Mutations in a nanobody designed against a Planobispora anti-sigma factor antagonist

The target was an anti-sigma factor antagonist from Planobispora, or possibly one domain of it.

Target sequence: MNLRFNVRARTDRVVVDVAGEIDTETALDLQDFLLTVVEQRGPRLVVKLSQVTFMDFTGIAALLHVRTATRFRGGDLAIIAPSRPIQLLLRAACVDQVFTLLSSDRGAIPAG

Starting nanobody, numbered sequentially along the chain: EVQLVESGGGLVQAGGSLRLSCVASGITVSSIYGAWYRQPPGNERDWVATILNENTLYADSVKGRFTVSRDNAKNTLYLQMNSLEPEDTATYYCWDRLRNIWGQGTLVTVSS

Structure prediction before any mutation:
């Protein structure tokens, strides 16, 4: 099942909404699409995982690779709204403090 | 052996349309993370558009005028270029990002 992406520009960052399952068959699609966004829209990237229904370690590897690219270009990669199972996966992989995690562990997104 | 061959370039009047083709061999086009780049005379290659499955992304300069698509039956990526302007004059290349394979390019010249 293919991943779906929605790219939203903000003043100082780009938000990419991801939907579907991130596994060995789709992790490279994730990596390469996000790298294209970093290259063409800028290195301050927010990846919203609220519609990601599954992720394994290949997804973590893809996100880490993209994060390296963002930081090389002077930006960063933040993860927003990972589901509870994905939060646990990040902790099990010892990368929960490597990524900036927004709103999923700290409640609702602040009013604006 | 994996190869990409572009065709469909030529001379066109401003305001006209062209459709470029990129025929893949040695791989199925459905597996291609494809992009179109262009190189204006005397300049570096510029990104034009990307297609990954159902996901597309366009450079701001071509958004609304160019459409990238895929025809699996013909094993071909397309770039439909409408409302062409003299600034679109360039050699156009297709690229498989995953395999880092470029086509040989096809020249588009837009006359005023």
């Amino acid at each position: 099942m293919n991943l779906r992406f929605n790219v939203r520009a903000r003043t100082d960052r780009v938000v990419v909404d991801v939907a579907g399952e991130i596994d060995t068959e789709t992790a490279l699609d994730l990596q390469d699409f996000l790298l294209t966004v970093v290259e063409q829209r800028g290195p301050r990237l927010v990846v919203k995982l609220s519609q990601v229904t599954f992720m394994d370690f290949t997804g973590i590897a893809a996100l880490l690779h993209v994060r390296t690219a963002t930081r090389f270009r002077g930006g960063d990669l933040a993860i927003i709204a990972p589901s509870r199972p994905i939060q646990l996966l990040l902790r099990a992989a010892c990368v929960d403090q490597v990524f900036t995690l927004l709103s999923s562990d700290r409640g609702a997104i602040p009013a604006g | 052996e994996v190869q990409l061959v572009e065709s469909g370039g030529g001379l066109v009047q401003a305001g006209g349309s062209l459709r470029l083709s990129c025929v893949a061999s040695g791989i199925t086009v459905s597996s291609i993370y494809g992009a179109w780049y262009r190189q204006p005379p005397g300049n570096e290659r510029d990104w034009v558009a990307t297609i990954l499955n159902e996901n597309t992304l366009y450079a701001d300069s071509v958004k609304g005028r160019f459409t990238v698509s895929r025809d699996n039956a013909k094993n071909t990526l397309y770039l439909q270029m409408n409302s062409l302007e003299p600034e679109d004059t360039a050699t156009y290349y297709c690229w498989d990002r995953l395999r880092n394979i470029w086509g040989q390019g096809t020249l588009v010249t837009v006359s005023s």

All structures and binding outcomes here were predicted by computer, and none was measured.

Design 1. The CDR2 mutation N53R came out far ahead of the starting nanobody in the prediction. Asn53 had packed against target Asn2 and hydrogen-bonded to target Asp29. Arg53 kept the packing and formed a salt bridge with Asp29, so pairing a positive charge with this carboxylate probably explains the gain. This design became the reference, the best so far, on which further mutations were made.

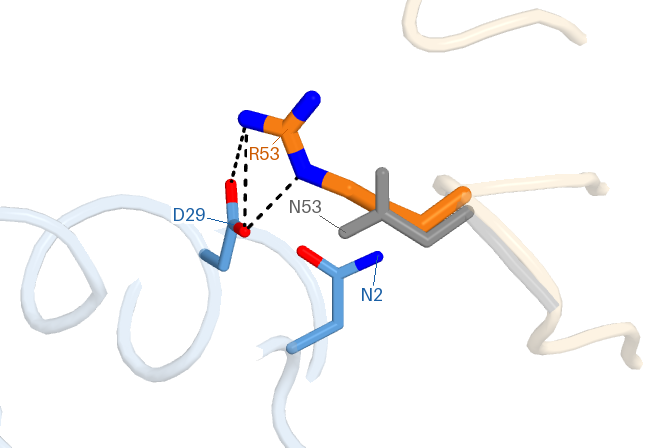
N53R beside target Asn2 and Asp29, with the old side chain in gray, the new one in orange and target residues in blue. Each close-up shows one of several predicted models, with close polar atoms joined by dashes; some don't hold up in repeat predictions, and the text doesn't count them.

Design 2. L98V, in CDR3, left computed binding about the same. Leu98 had only grazed target Asp32, and the shorter valine made no stable contact, so there seemed little to lose. Elsewhere, binder Glu54 gained packing on target Arg4 and binder Leu57 lost contact with target Val37. The reference was unchanged.

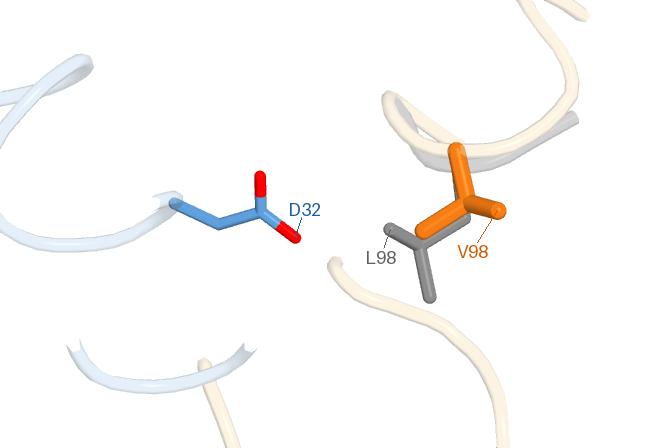
L98V near target Asp32.

Design 3. With R53W in CDR2 and L98S in CDR3, the modelled interface deteriorated sharply. Trp53 still packed on target Asn2 but offered Asp29 only a hydrogen bond, while Ser98, like the leucine, hardly reached target Asp32. Binder Tyr33 also lost its hydrogen bond to the Asp32 backbone. Loss of the salt bridge at 53 is a plausible cause, although the mutations were not separated. Neither was kept.

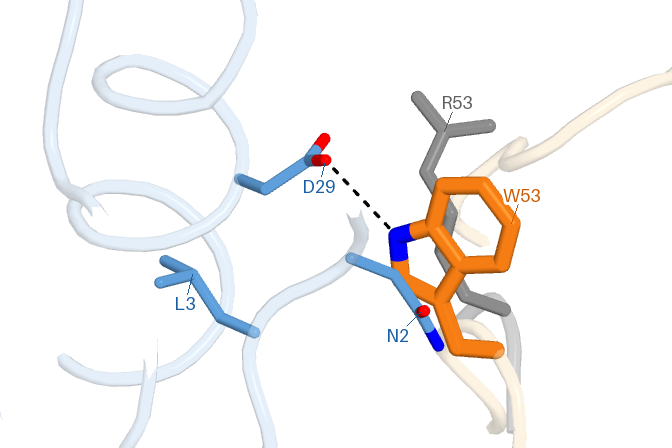
R53W with target Asn2, Leu3 and Asp29.

Design 4. The CDR1 mutation Y33K made the nanobody much less likely to bind, by the model. Tyr33 had packed on target Asp32 and hydrogen-bonded to its backbone and to target Thr36. Lys33 kept the packing and formed a salt bridge with Asp32, but lost the hydrogen bonds. The new charge pair apparently could not replace the fit of a broad, rigid ring against the target helix. Tyrosine was retained.

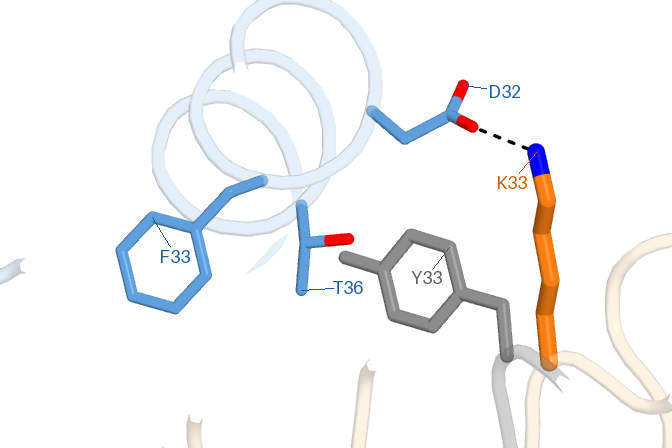
Y33K with target Asp32, Phe33 and Thr36.

Design 5. T50I, in CDR2, was predicted to be very harmful. Thr50 had packed against target Thr36, whereas the mutant could not be placed on the target with confidence. Isoleucine is larger and lacks the hydroxyl, so it may have suited this spot poorly, but no reliable contacts were available to test that idea. The mutation was dropped.

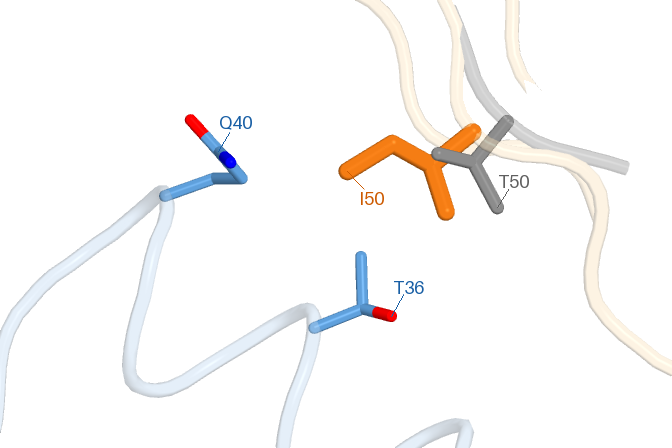
T50I laid onto the earlier design's pose, near target Thr36 and Gln40.

Design 6. Computed binding went up with L98R in CDR3. Where leucine had made only glancing contact with target Asp32, arginine packed on target Leu28 and formed salt bridges with Asp29 and Asp32. Its length and charge probably let it use an acidic stretch of helix that leucine and valine had left largely untouched. This design, carrying Arg53 and Arg98, became the reference.

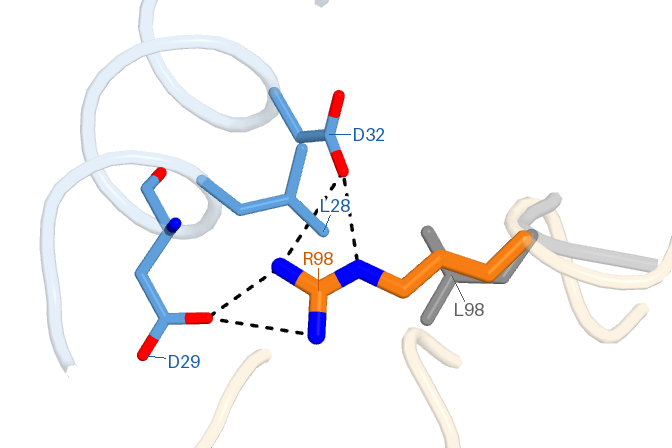
L98R with target Leu28, Asp29 and Asp32.

Design 7. L57K, in CDR2, fell far behind the reference in the prediction. Leu57 had packed on Val7 in a target strand, and with lysine the model found no dependable binding arrangement. A charged group would plausibly be unwelcome at a contact between two aliphatic side chains. Leucine stayed.

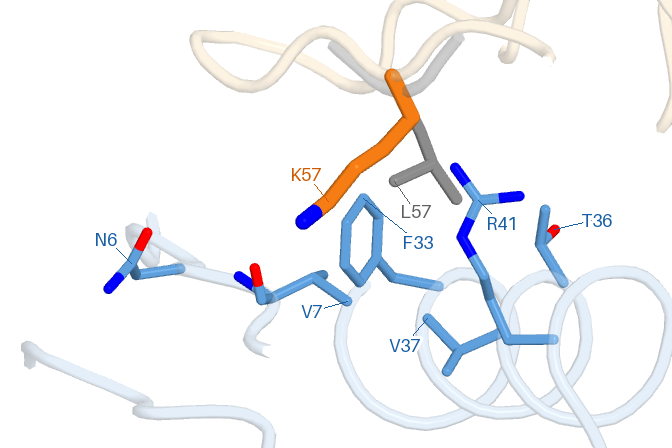
L57K laid onto the earlier design's pose, among target Asn6, Val7, Phe33, Thr36, Val37 and Arg41.

Design 8. The CDR2 pair T50G and L57F sent computed binding steeply down. Thr50 and Leu57 had rested on target Thr36 and Val7, respectively, and the double mutant's placement was uncertain. Glycine removes a side chain, while phenylalanine stays hydrophobic but adds bulk and changes shape. Either could have spoiled the fit, and both were discarded.

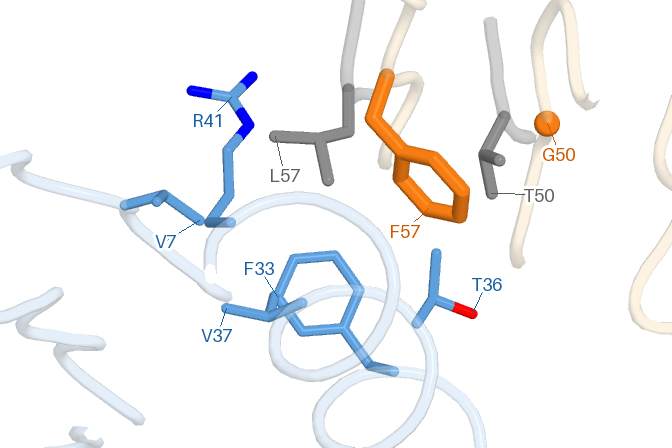
L57F and T50G with target Val7, Phe33, Thr36, Val37 and Arg41.

Design 9. R53K, in CDR2, was predicted to be harmless, though no improvement. Lysine reproduced arginine's packing on target Asn2 and its salt bridge with Asp29. This suggested that the position needed a long, positively charged side chain rather than arginine specifically. The reference kept Arg53.

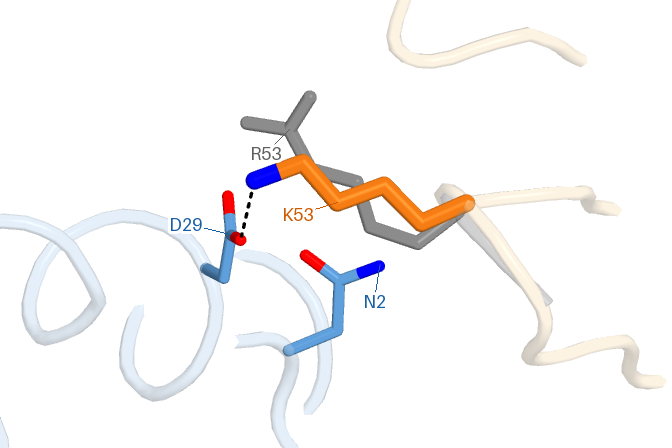
R53K with target Asn2 and Asp29.

Design 10. The modelled interface was essentially unchanged by T28S in CDR1. Neither threonine nor serine at this binder position made lasting contact with the target, so removing a methyl group presumably mattered little. The mutation was not carried forward.

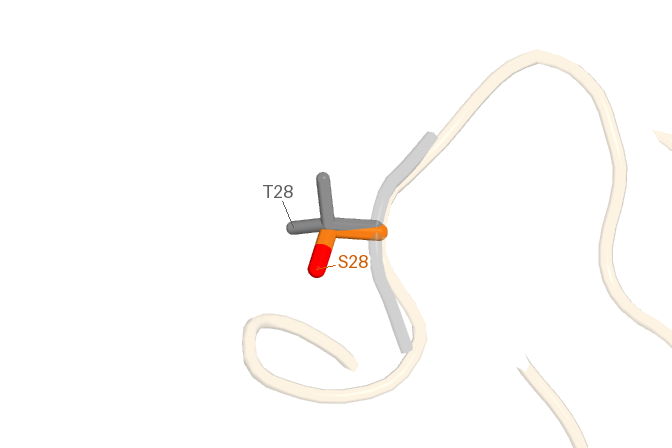
T28S, with no target residue close enough to be drawn.

Design 11. Y58S, in CDR2, came out about level with the reference in the prediction. Tyr58 had hydrogen-bonded to target Arg41 through its own backbone, and Ser58 did the same. A main-chain contact can survive a large change of side chain, which probably explains why the ring was dispensable. The reference retained Tyr58.

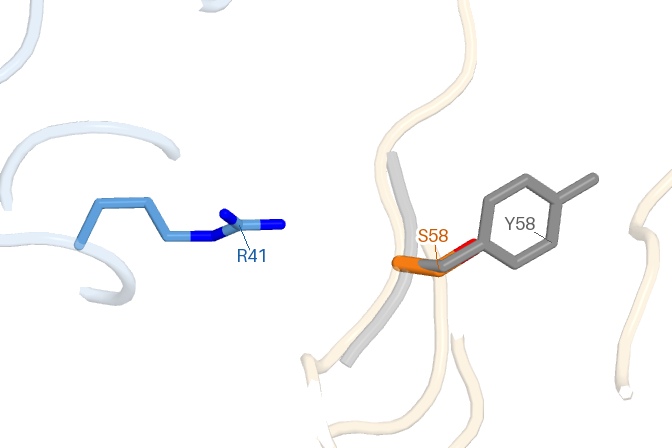
Y58S with target Arg41.

Design 12. Combining N55F in CDR2 with R98K in CDR3 left the nanobody far less likely to bind, by the model. Asn55 had hydrogen-bonded to the backbone of target Leu3 and Phe5 and packed on target Phe5 and Phe33, while Arg98 had engaged Leu28, Asp29 and Asp32. No trustworthy complex emerged for the mutant. Lysine preserves the charge, whereas a phenyl ring cannot replace the amide's hydrogen bonds, making N55F the likelier but unproven cause. Neither mutation was kept.

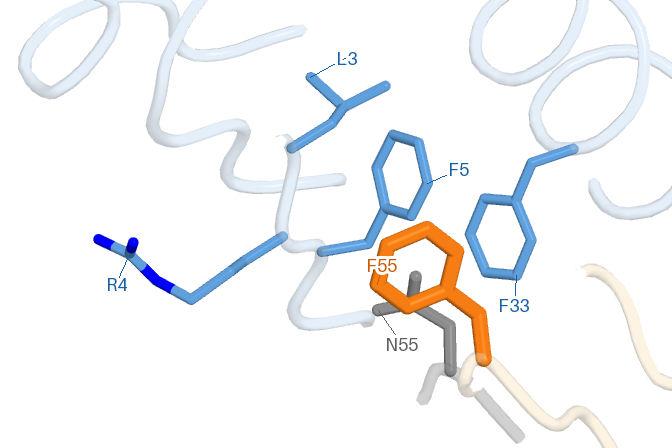
N55F with target Leu3, Arg4, Phe5 and Phe33.

Design 13. The modelled interface improved with Y33F in CDR1 and R98F in CDR3. Binder Phe33 gave up tyrosine's hydrogen bonds to target Asp32 and Thr36, but packed on Asp32 and the target's own Phe33. Phe98 replaced arginine's salt bridges with packing across target Leu28, Asp29 and Asp32. Meanwhile, neighboring binder Arg97 gained packing and a salt bridge with Asp32, and binder Asn55 lost contact with target Phe33. The rings may have covered the helix better while Arg97 took over some charge pairing, but neither mutation could be credited alone. This design became the reference.

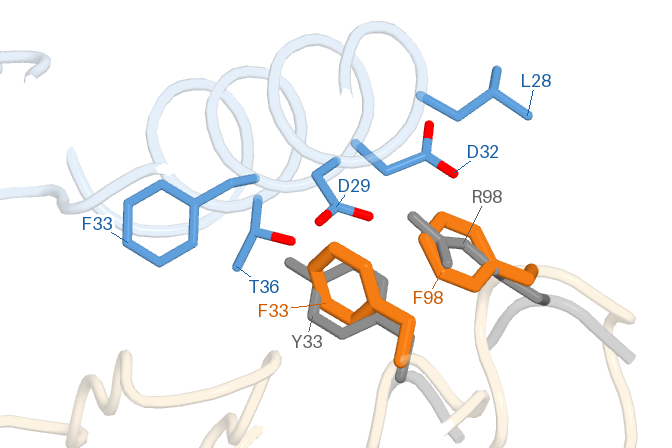
R98F and Y33F with target Leu28, Asp29, Asp32, Phe33 and Thr36.

Design 14. Y58F in CDR2 and R97K in CDR3 were together predicted to be very harmful. Phe58 preserved the backbone hydrogen bond to target Arg41. Lys97 kept the salt bridge to target Glu39 but lost arginine's contacts with Asp32. Binder Phe33 also came away from target Phe33, and Phe98 from Leu28 and Asp29, despite some new packing by CDR2. Since position 58 had tolerated serine, R97K was the more probable cause, perhaps because lysine cannot span Asp32 and Glu39 as arginine's broad guanidinium group can. The reference stood.

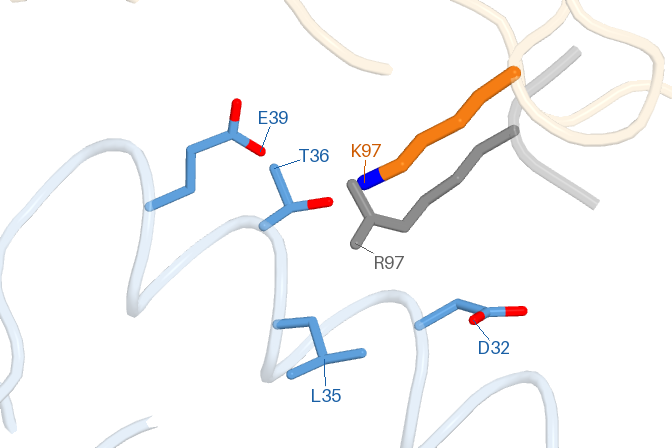
R97K with target Asp32, Leu35, Thr36 and Glu39.

Design 15. Computed binding dropped heavily with F33N in CDR1 and R53G in CDR2. Asn33 still packed on target Asp32 but no longer on target Phe33, and Gly53 lost arginine's contacts with Asn2 and Asp29. The hydrogen bond from binder Glu54 to Asn2 and the salt bridge from binder Arg97 to Asp32 also disappeared. Removing the ring and removing the charge could each have contributed, and both mutations were rejected.

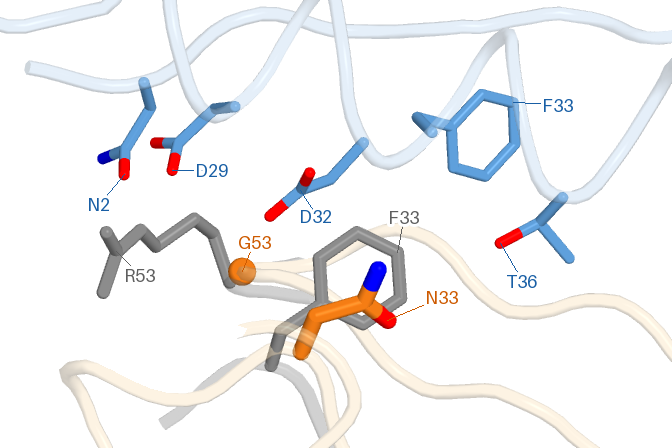
F33N and R53G with target Asn2, Asp29, Asp32, Phe33 and Thr36.

Design 16. F98N, in CDR3, put the design far behind in the prediction. Phenylalanine had lain across target Leu28, Asp29 and Asp32, whereas asparagine only brushed Asp32. Binder Arg97 lost its hold on Asp32 too, and new packing by binder Thr50 and Asn55 did not compensate. Position 98 thus appeared to reward a side chain large enough to cover this patch, as arginine and phenylalanine had. Phe98 was retained.

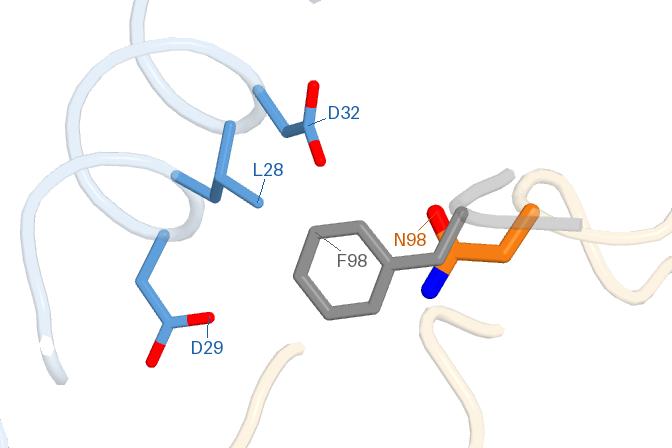
F98N with target Leu28, Asp29 and Asp32.

Design 17. N55F in CDR2 together with R97K in CDR3 made binding much less likely, by the model. Asn55 had hydrogen-bonded to the backbone of target Leu3 and Phe5 and packed on Arg4 and Phe5, while Arg97 had linked target Asp32 and Glu39. The mutant's position on the target could not be resolved reliably. Each mutation had already appeared in another unfavorable pair, so their effects remained entangled. Neither was adopted.

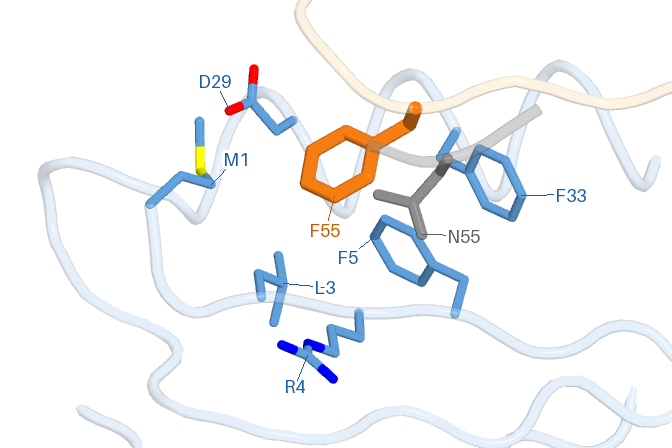
N55F with target Met1, Leu3, Arg4, Phe5, Asp29 and Phe33.

Design 18. The modelled interface deteriorated severely with T50I and L52P, both in CDR2. In the reference, Thr50 lay only lightly against target Thr36, and Leu52 packed on target Asp29 and Phe33. The model gave no credible placement for the mutant. Proline could have removed that packing and distorted the loop, but T50I had been very harmful alone in design 5 and may have sufficed. Both were dropped.

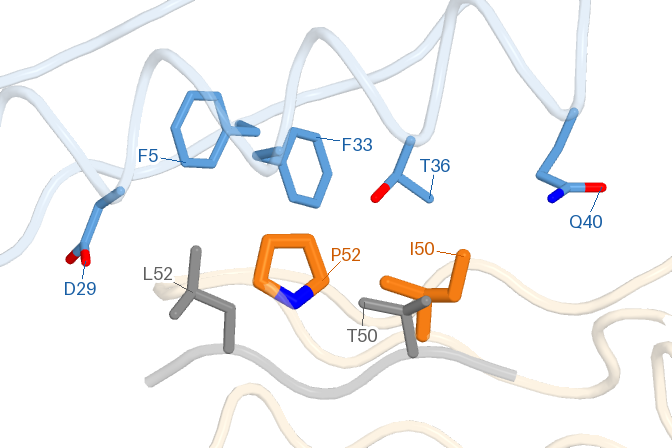
L52P and T50I laid onto the earlier design's pose, with target Phe5, Asp29, Phe33, Thr36 and Gln40.

Design 13 was the best overall. It differed from the start by Y33F, N53R and L98F, came out far ahead of it in the prediction, and had a confidently modelled interface.

Final sequence: EVQLVESGGGLVQAGGSLRLSCVASGITVSSIFGAWYRQPPGNERDWVATILRENTLYADSVKGRFTVSRDNAKNTLYLQMNSLEPEDTATYYCWDRFRNIWGQGTLVTVSS

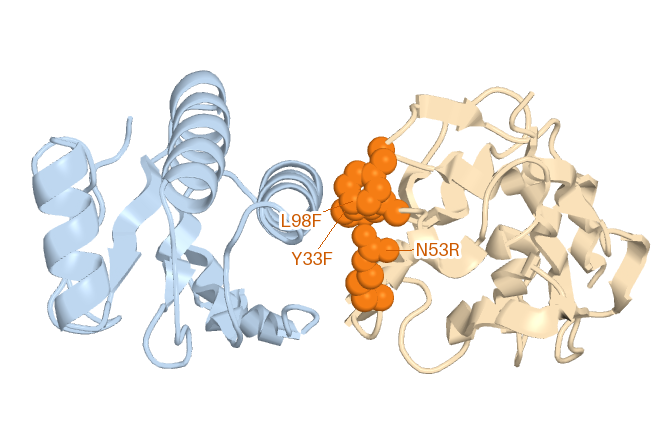
The final complex, with the target in pale blue, the binder in pale orange and side chains that differ from the start as orange spheres.

For this target, the predictions favored a binder that combined positive charge with aromatic packing along the helical surface from Leu28 to Glu39. On the binder, they favored arginine or lysine at 53 to pair with target Asp29, and arginine at 97 to reach Asp32 and Glu39. Position 33 did best with an aromatic ring against target Asp32 and Phe33. Position 98 did best with a large side chain over Leu28, Asp29 and Asp32, either arginine or, alongside Y33F, phenylalanine.

The favored designs also kept binder Asn55 against the backbone of target Leu3 and Phe5, Leu57 on Val7, Leu52 on Asp29 and Phe33, and the small Thr50 near Thr36. Binder positions 28 and 58 tolerated serine. The predictions argued against lysine at 33 or 57, isoleucine at 50 and asparagine at 98. From paired mutations only, they also cautioned against losing the charge at 53, phenylalanine at 55, lysine at 97 and proline at 52.